A helical minibinder against a DUF6036 domain-containing protein

The target was a DUF6036 domain-containing protein from Amylolactobacillus, possibly a single domain of it.

Target sequence: MEYIKLFDSLNKKLARENLELDIHCVGGFVLEYYGLKATSDIDAFYESNEKIDRLIDEVGNEYGVGTNSSPWLNNSIQNIISNNNLDQETTIYAGTNLTVNIASLETIFEDKIVSSRVKDREDIKELMIALNKHDLASIMKIYEYSDGTTDPAVIVEAYINAFGRGSFDEQVRDNPELKRYLI

Starting binder, 72 residues: KRSRFREKLRRLRELRKAFREVLPEVLDLVREVGKSLGFSDRQIRYIVKFVKKELHEVYKRAAKELARRDRQ

The predicted pose of the binder on its target:
């Protein structure tokens, strides 16, 4: 995994500065870890400061990944409302000073359903297949946790792409209330 | 020894869980009251959407405040 080199370098720099860091990865990197997608950066939740940010930039410069304006490791704490479940995390790296955890695919799926961004259509489809999410009514219950500002059409499109129009028609027949999401 | 940050994440997850338990109950109540007052299905959907948005704003403020406190 290309990111092991980045984690090793960051771990060594943290040790040199007598710092510790525990990161909780979300988003596209989790999909890459499970072989569903390639990504260019890592979004994670972690406690950051100027020294941590400088070490992240140093690692990026050493390996030619990311830029100062688009780092290879990003603190997504401002988006904490799409929380991961720490009890379902997997530790994928454990150095002396750096621990890297990833969210479950289920958590990533729920986050993407709640946000329902058009750019995430392919990711939602791949997650539906990987997690066997063929019960559209259950998926739309997750969507109901959104603030309602995004159009659920991307979920319907992803479902049809994953399981076909016939499966979708059966879901609507079995639960007519799903028709409200077709507009 | 767990980090302070890991505890912050756990507390934020607890807040999200509580919000997700309460949200459907409030929305169901809004639907019931709307029907008893004679509102149409379209009117009830509009009111439900408004209430959902307002509850999310409250949740977002609480989550941001909880996330901010451990930076101090």
């Amino acid at each position: 995994m290309e990111y092991i080199k980045l984690f090793d370098s960051l771990n060594k720099k943290l040790a040199r500065e007598n710092l510790e860091l525990d990161i909780h990865c979300v988003g596209g990197f989790v999909l890459e870890y499970y072989g569903l997608k390639a990504t260019s950066d890592i979004d994670a939740f972690y406690e950051s400061n100027e020294k941590i940010d400088r070490l992240i930039d140093e690692v990026g410069n050493e390996y030619g990944v990311g830029t100062n304006s688009s780092p290879w490791l990003n603190n997504s704490i401002q988006n904490i409302i799409s929380n991961n479940n720490l009890d379902q995390e997997t530790t994928i790296y454990a150095g002396t000073n750096l621990t890297v955890n990833i969210a479950s695919l289920e958590t990533i799926f729920e986050d993407k359903i709640v946000s329902s961004r058009v750019k995430d259509r392919e990711d939602i489809k791949e997650l539906m297949i990987a997690l066997n999410k063929h019960d559209l009514a259950s998926i739309m219950k997750i969507y109901e946790y959104s603030d309602g500002t995004t159009d659920p059409a991307v979920i319907v499109e992803a479902y049809i792409n994953a399981f076909g129009r016939g499966s979708f028609d059966e879901q609507v027949r079995d639960n007519p209330e799903l028709k409200r999401y077709l507009i | 020894k767990r980090s302070r940050f890991r505890e912050k994440l756990r507390r934020l997850r607890e807040l999200r869980k509580a919000f997700r338990e309460v949200l459907p109950e409030v929305l169901d109540l809004v639907r019931e009251v709307g029907k008893s007052l004679g509102f149409s299905d379209r009117q009830i959907r509009y009111i439900v959407k408004f209430v959902k948005k307002e509850l999310h704003e409250v949740y977002k403020r609480a989550a941001k405040e909880l996330a901010r406190r451990d930076r101090q």

The target's site included a largely hydrophobic patch (Phe45, Ile77, Ile80, Ile81, Leu86), neighbouring asparagines (Asn83 to Asn85) and an acidic stretch from Glu144 to Asp147 containing Tyr145. The binder met it with two helices. All structures and binding outcomes here were predicted, not measured. Every edit was made to the binder, beginning with the starting design as the running best.

1. Arginine 13 to proline and arginine 71 to proline were combined. The predicted change in binding was a decrease. Arg13, in the first helix, had hydrogen-bonded to target Asn85, whereas loop residue Arg71 had no lasting contact. The variant could not be placed reliably, perhaps because proline disrupted the helix.

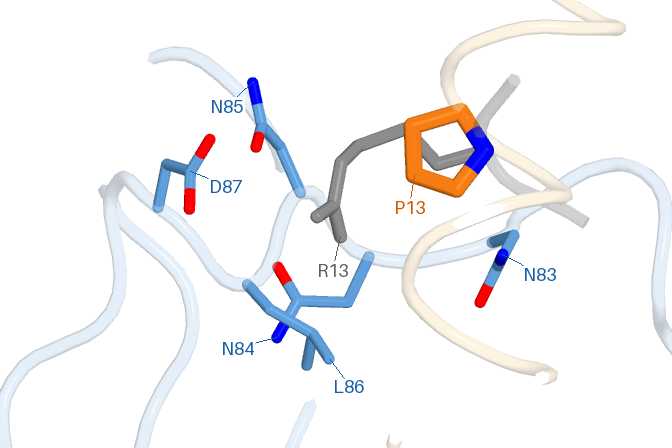
Arginine 13 to proline near target Asn85, with the old side chain gray, the new one orange and target residues blue. In every panel, a dashed line is a polar contact in that particular model; the discussion ignores those that don't recur across predictions.

2. Arginine 6 to serine, arginine 13 to histidine, lysine 52 to histidine and alanine 67 to valine came together. One would expect weaker binding than with the running best. Arg6 and second-helix Lys52 had formed salt bridges with target Asp22 and Glu144. No dependable complex emerged, possibly because positive charge was withdrawn from an acidic surface.

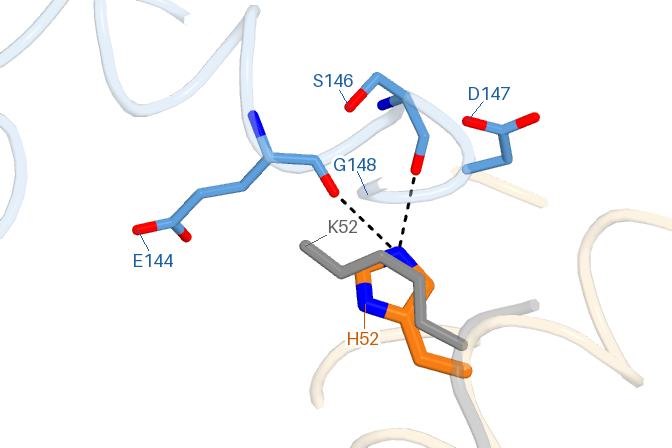
Lysine 52 to histidine near target Glu144 and Asp147.

3. Leucine 12 to asparagine accompanied lysine 52 to asparagine. In the prediction, this variant seemed to bind less strongly than the running best. Leu12 had rested against target Ile80, so both a hydrophobic contact and the Glu144 salt bridge were at stake. Its position on the target was uncertain.

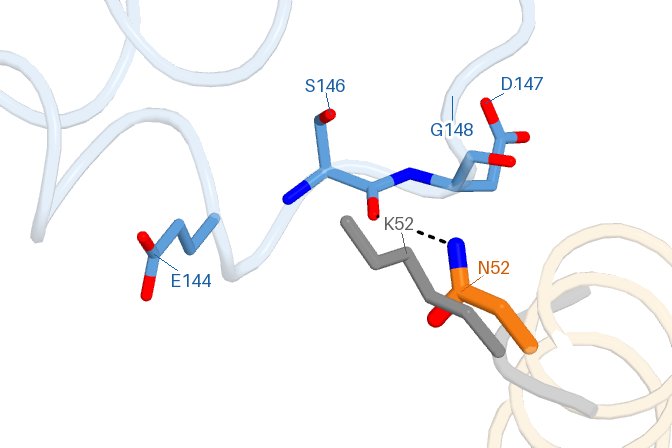
Lysine 52 to asparagine near target Glu144 and Asp147.

4. Arginine 10 to methionine with lysine 52 to aspartate was predicted to be a large setback. Arg10 had only grazed target Leu86. Although the complex was unresolved, repulsion between Asp52 and target Glu144 and Asp147 was a plausible cause.

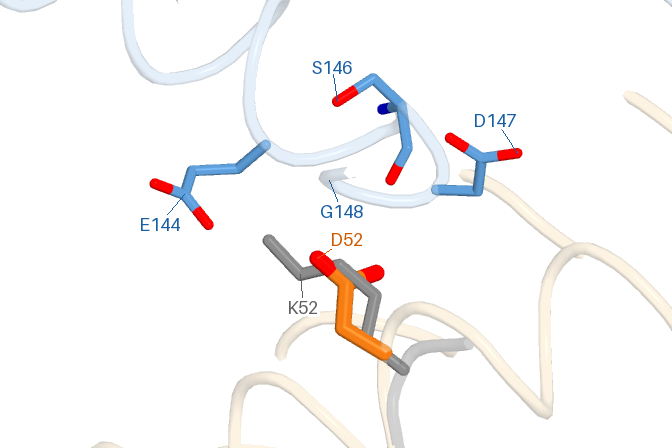
Lysine 52 to aspartate, overlaid on the earlier pose, near target Glu144 and Asp147.

5. Under leucine 12 to isoleucine, arginine 16 to asparagine, arginine 20 to tyrosine and histidine 56 to arginine, predicted binding was worse. Arg16 and His56 had hydrogen-bonded to the target backbone at Asn83 and Tyr145, and Arg20 had lain against Tyr145. Without a reliable structure, the four effects could not be separated.

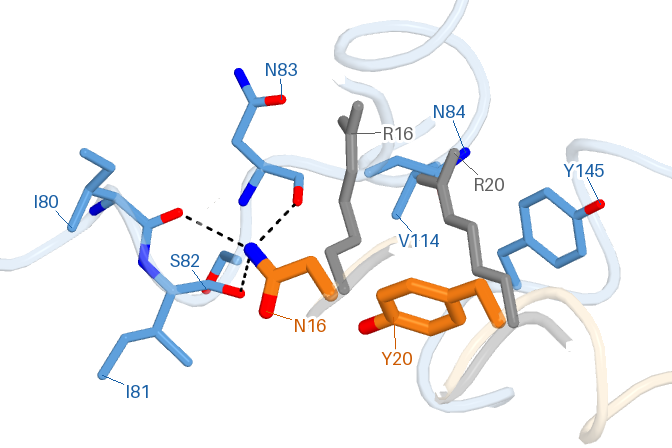
Arginine 16 to asparagine and arginine 20 to tyrosine near target Asn83 and Tyr145.

6. Given serine 3 to glutamate, leucine 23 to glutamate, lysine 60 to alanine and arginine 71 to lysine, the variant was expected to roughly equal the running best, which was retained. Glu23 lost the contact with target Tyr145, and Ala60 lost the salt bridge to target Asp147. Binder Lys52 traded its salt bridge for a hydrogen bond to the target's Ser146 backbone. The contacts did not explain why these losses were tolerated.

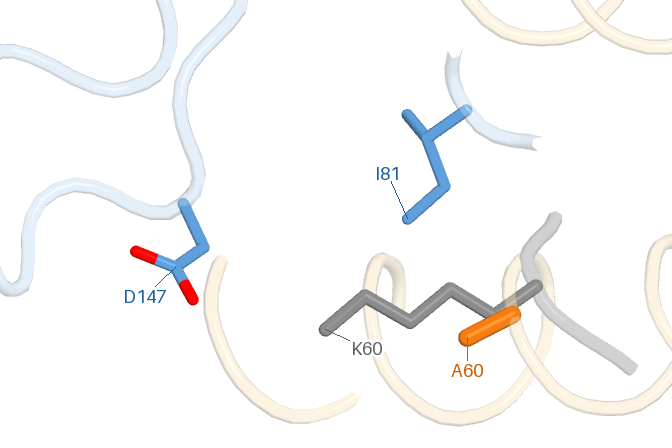
Lysine 60 to alanine near target Ile81 and Asp147.

7. Arginine 6 to asparagine was paired with arginine 13 to lysine. Predicted binding showed essentially no change, and neither edit was kept. The salt bridge to target Asp22 disappeared, while Lys13 left target Asn85 for a salt bridge with Asp87. One ion pair may have offset the other.

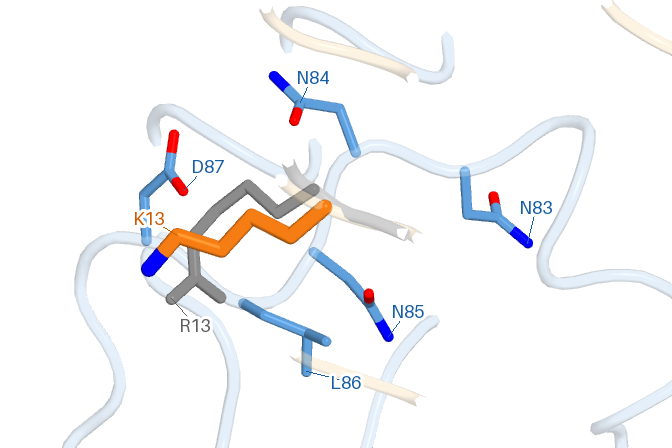
Arginine 13 to lysine near target Asn85 and Asp87.

8. With proline 24 to leucine and lysine 53 to isoleucine, one would expect much tighter binding, and this variant became the running best. Pro24 had made no lasting contact, but Leu24 settled against target Glu144 and Tyr145. Ile53, like the lysine, only brushed target Asp147. Leucine probably added nonpolar contact and regularized the first helix, though neither edit was tested alone.

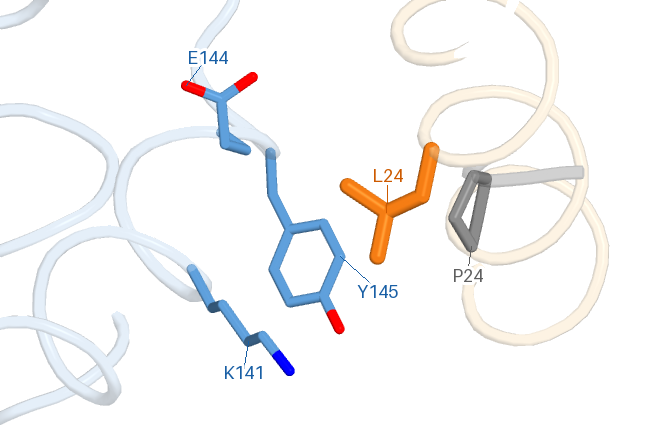
Proline 24 to leucine near target Glu144 and Tyr145.

9. After phenylalanine 5 to valine and arginine 20 to phenylalanine, modelled binding seemed far weaker than that of the running best. Val5 still met target Phe45, Tyr46 and Glu47 and added His24, but no longer reached Ile77. Phe20 stayed on target Tyr145, while binder Arg16 lost its hydrogen bond to the target's Ser82 backbone. Valine may have underfilled the hydrophobic patch.

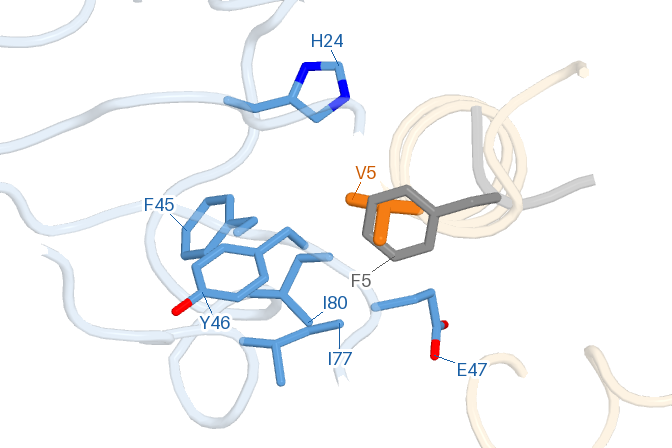
Phenylalanine 5 to valine near target Phe45, Tyr46 and Ile77.

10. Arginine 13 to alanine with leucine 27 to phenylalanine was likely a major setback for predicted binding. Ala13 lost the contact with target Asn85, and Phe27 reached target Glu144 no better than leucine had. Binder Lys52 also lost target Ser146 and Gly148, suggesting a wider disturbance.

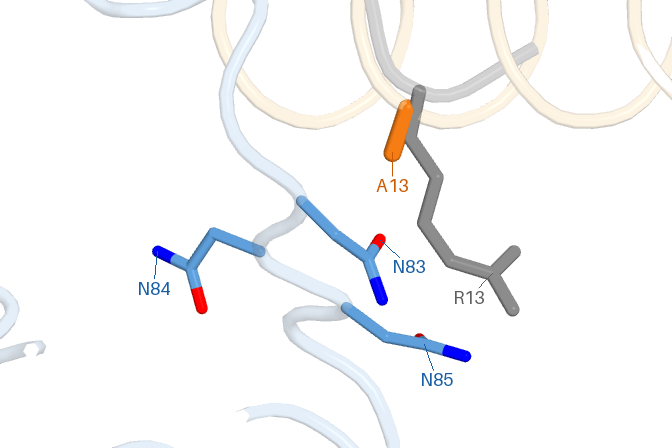
Arginine 13 to alanine near target Asn84 and Asn85.

11. Under lysine 8 to methionine, arginine 20 to glutamine, glutamate 21 to lysine and histidine 56 to asparagine, computed binding was worse. Met8 gained target Ile77, Gln20 kept Tyr145, and Asn56 moved its hydrogen bond from the target's Tyr145 backbone to that of Ser146. Binder Tyr59 and Ala63 lost contacts with target Ile80, so the second helix may have been seated less well.

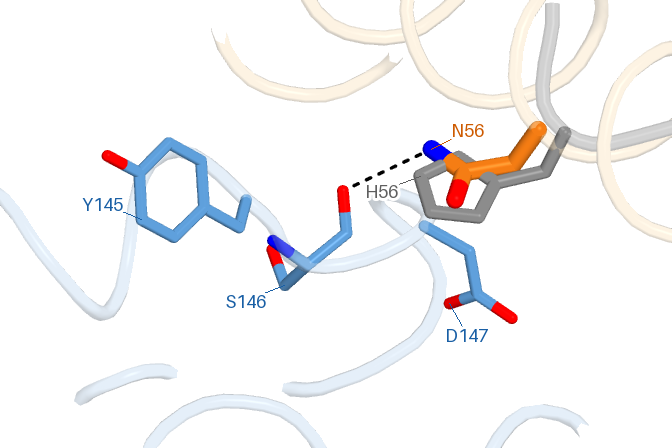
Histidine 56 to asparagine near target Tyr145 and Ser146.

12. Given leucine 24 to arginine, arginine 31 to tyrosine, lysine 49 to asparagine and lysine 52 to histidine, the variant was expected to fall far short of the running best. All four original residues had engaged the target between Glu144 and Gly148, Arg31 through a salt bridge to Glu144. No trustworthy pose remained, perhaps because so much of that contact changed at once.

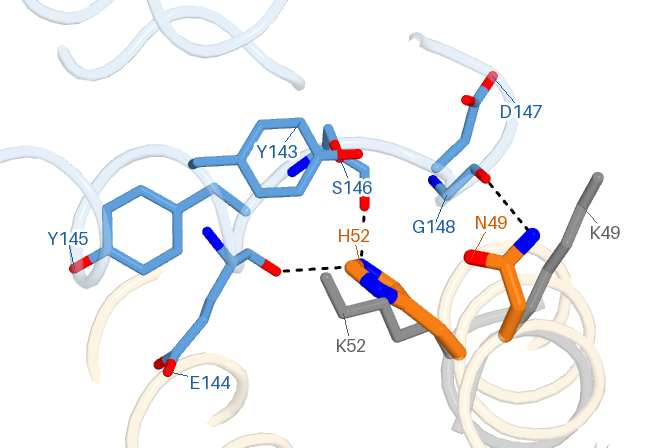
Lysine 52 to histidine and lysine 49 to asparagine near target Glu144 to Gly148.

13. Lysine 1 to serine, arginine 13 to lysine, aspartate 41 to leucine and lysine 60 to tyrosine were combined. The predicted change in binding was an increase, and all four were carried forward. Lys13 hydrogen-bonded to target Asn85, while Ser1 and Leu41 lightly met target Glu47 and Ile183. Tyr60 exchanged the lysine's contact with target Ile80 for Ile81 and a hydrogen bond to Asp147. Its ring and hydroxyl plausibly suited this mixed surface, but credit could not be apportioned.

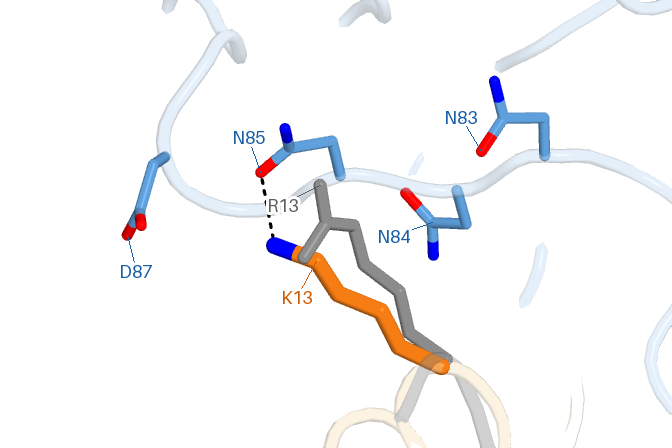
Arginine 13 to lysine near target Asn85 and Asp87.

14. With lysine 13 to glutamate and arginine 16 to phenylalanine, one would expect much weaker binding. The original side chains had hydrogen-bonded to target Asn85, Asn83 and the Ser82 backbone. The complex was uncertain, but phenylalanine could not donate such bonds, and glutamate may have repelled target Asp87.

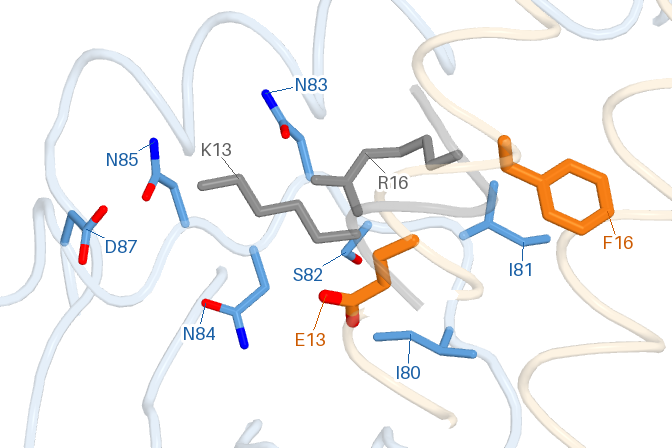
Lysine 13 to glutamate and arginine 16 to phenylalanine, overlaid on the earlier pose, near target Asn83, Asn85 and Asp87.

15. With arginine 20 to isoleucine, leucine 41 to valine, histidine 56 to glycine and tyrosine 59 to phenylalanine, the variant seemed, by prediction, to bind far less strongly. It could not be positioned reliably. Arg20 and His56 had both engaged target Tyr145, and glycine may also have loosened the second helix.

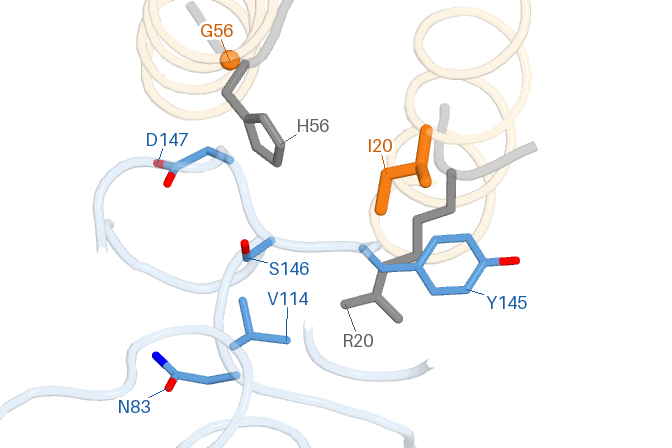
Arginine 20 to isoleucine and histidine 56 to glycine near target Tyr145 and Asp147.

16. Leucine 12 to phenylalanine, lysine 13 to arginine, leucine 41 to glutamine and tyrosine 60 to glutamate together were a predicted setback. Phe12 met target Ile80 and Ile81, and Arg13 paired with target Asp87. However, Gln41 and Glu60 made no lasting contact, and binder Arg45 lost its salt bridge to target Asp151. These losses presumably outweighed the gains.

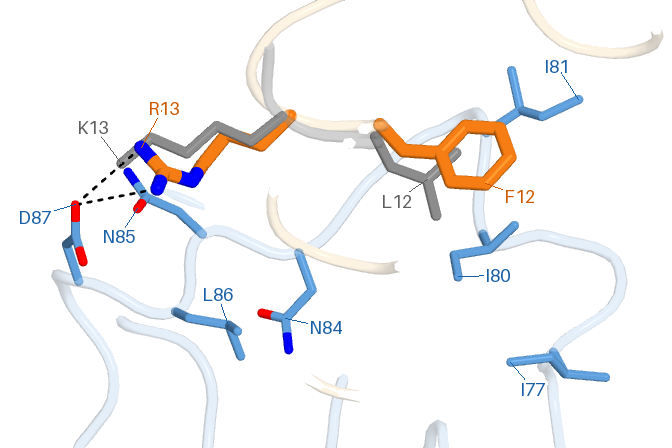
Lysine 13 to arginine and leucine 12 to phenylalanine near target Ile80, Ile81 and Asp87.

17. Under leucine 9 to aspartate and arginine 45 to histidine, predicted binding was far worse. Leu9 had lain against target Leu86, and Arg45 had engaged target Asp151 and Ile183. No reliable complex was obtained. A charge facing the hydrophobic patch was probably costly, although histidine may have contributed.

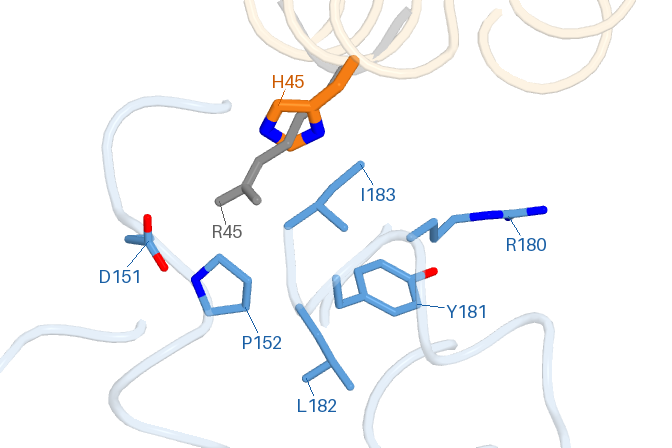
Arginine 45 to histidine, overlaid on the earlier pose, near target Asp151 and Ile183.

18. Given arginine 45 to glutamate and lysine 64 to tyrosine, the variant was expected to surpass the running best, and both edits were kept. Glu45 replaced the salt bridge to target Asp151 with one to Arg180 and stayed against Ile183. Tyr64 covered target Ile77 and Ile81, where lysine had made no lasting contact. Either the new ion pair or the added hydrophobic contact could have helped.

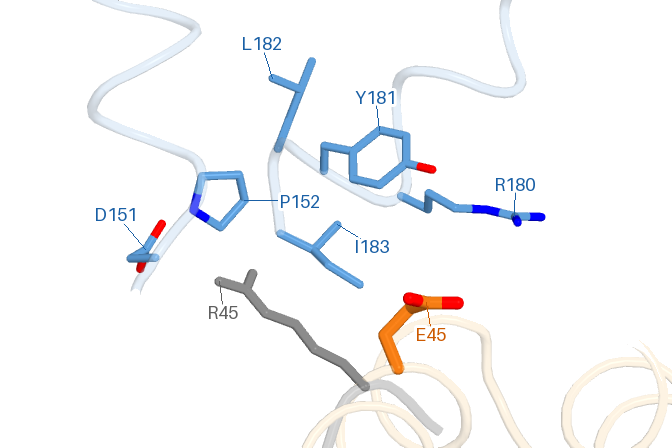
Arginine 45 to glutamate near target Asp151, Arg180 and Ile183.

This last variant was the best overall, with a confidently modelled interface and far better predicted binding than the start. It carried Ser1, Lys13, Leu24, Leu41, Glu45, Ile53, Tyr60 and Tyr64.

Final binder: SRSRFREKLRRLKELRKAFREVLLEVLDLVREVGKSLGFSLRQIEYIVKFVKIELHEVYYRAAYELARRDRQ

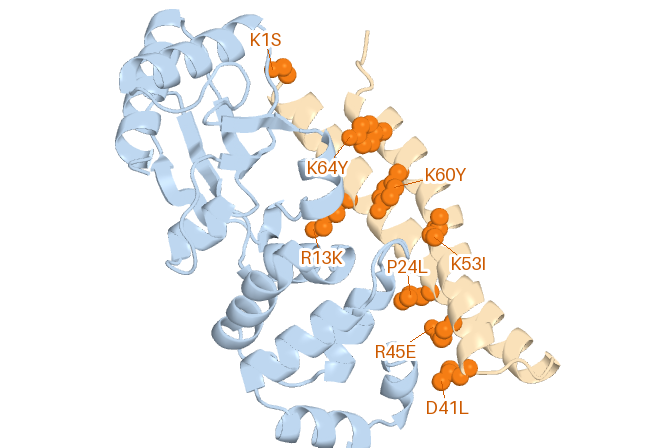
The final complex, with the target pale blue, the binder pale orange and side chains that differ from the start as orange spheres.

Because edits always came in groups, preferences at single positions remained inferences. The predictions favored nonpolar or aromatic binder residues over the target's hydrophobic patch (Phe5, Leu9, Leu12, Tyr64) and leucine at binder position 24 beside target Tyr145. They favored long, positive side chains at 13 and 16 for the target's asparagines and Asp87. Along the target's Glu144 to Asp147 stretch, they favored keeping Arg20, Lys52 and His56, with tyrosine at 60. Binder Leu41 and Glu45 suited target Arg180 and Ile183. The predictions disfavored variants with proline or glycine within the helices, a smaller residue at 5, or acidic residues at 9, 13, 52 or 60.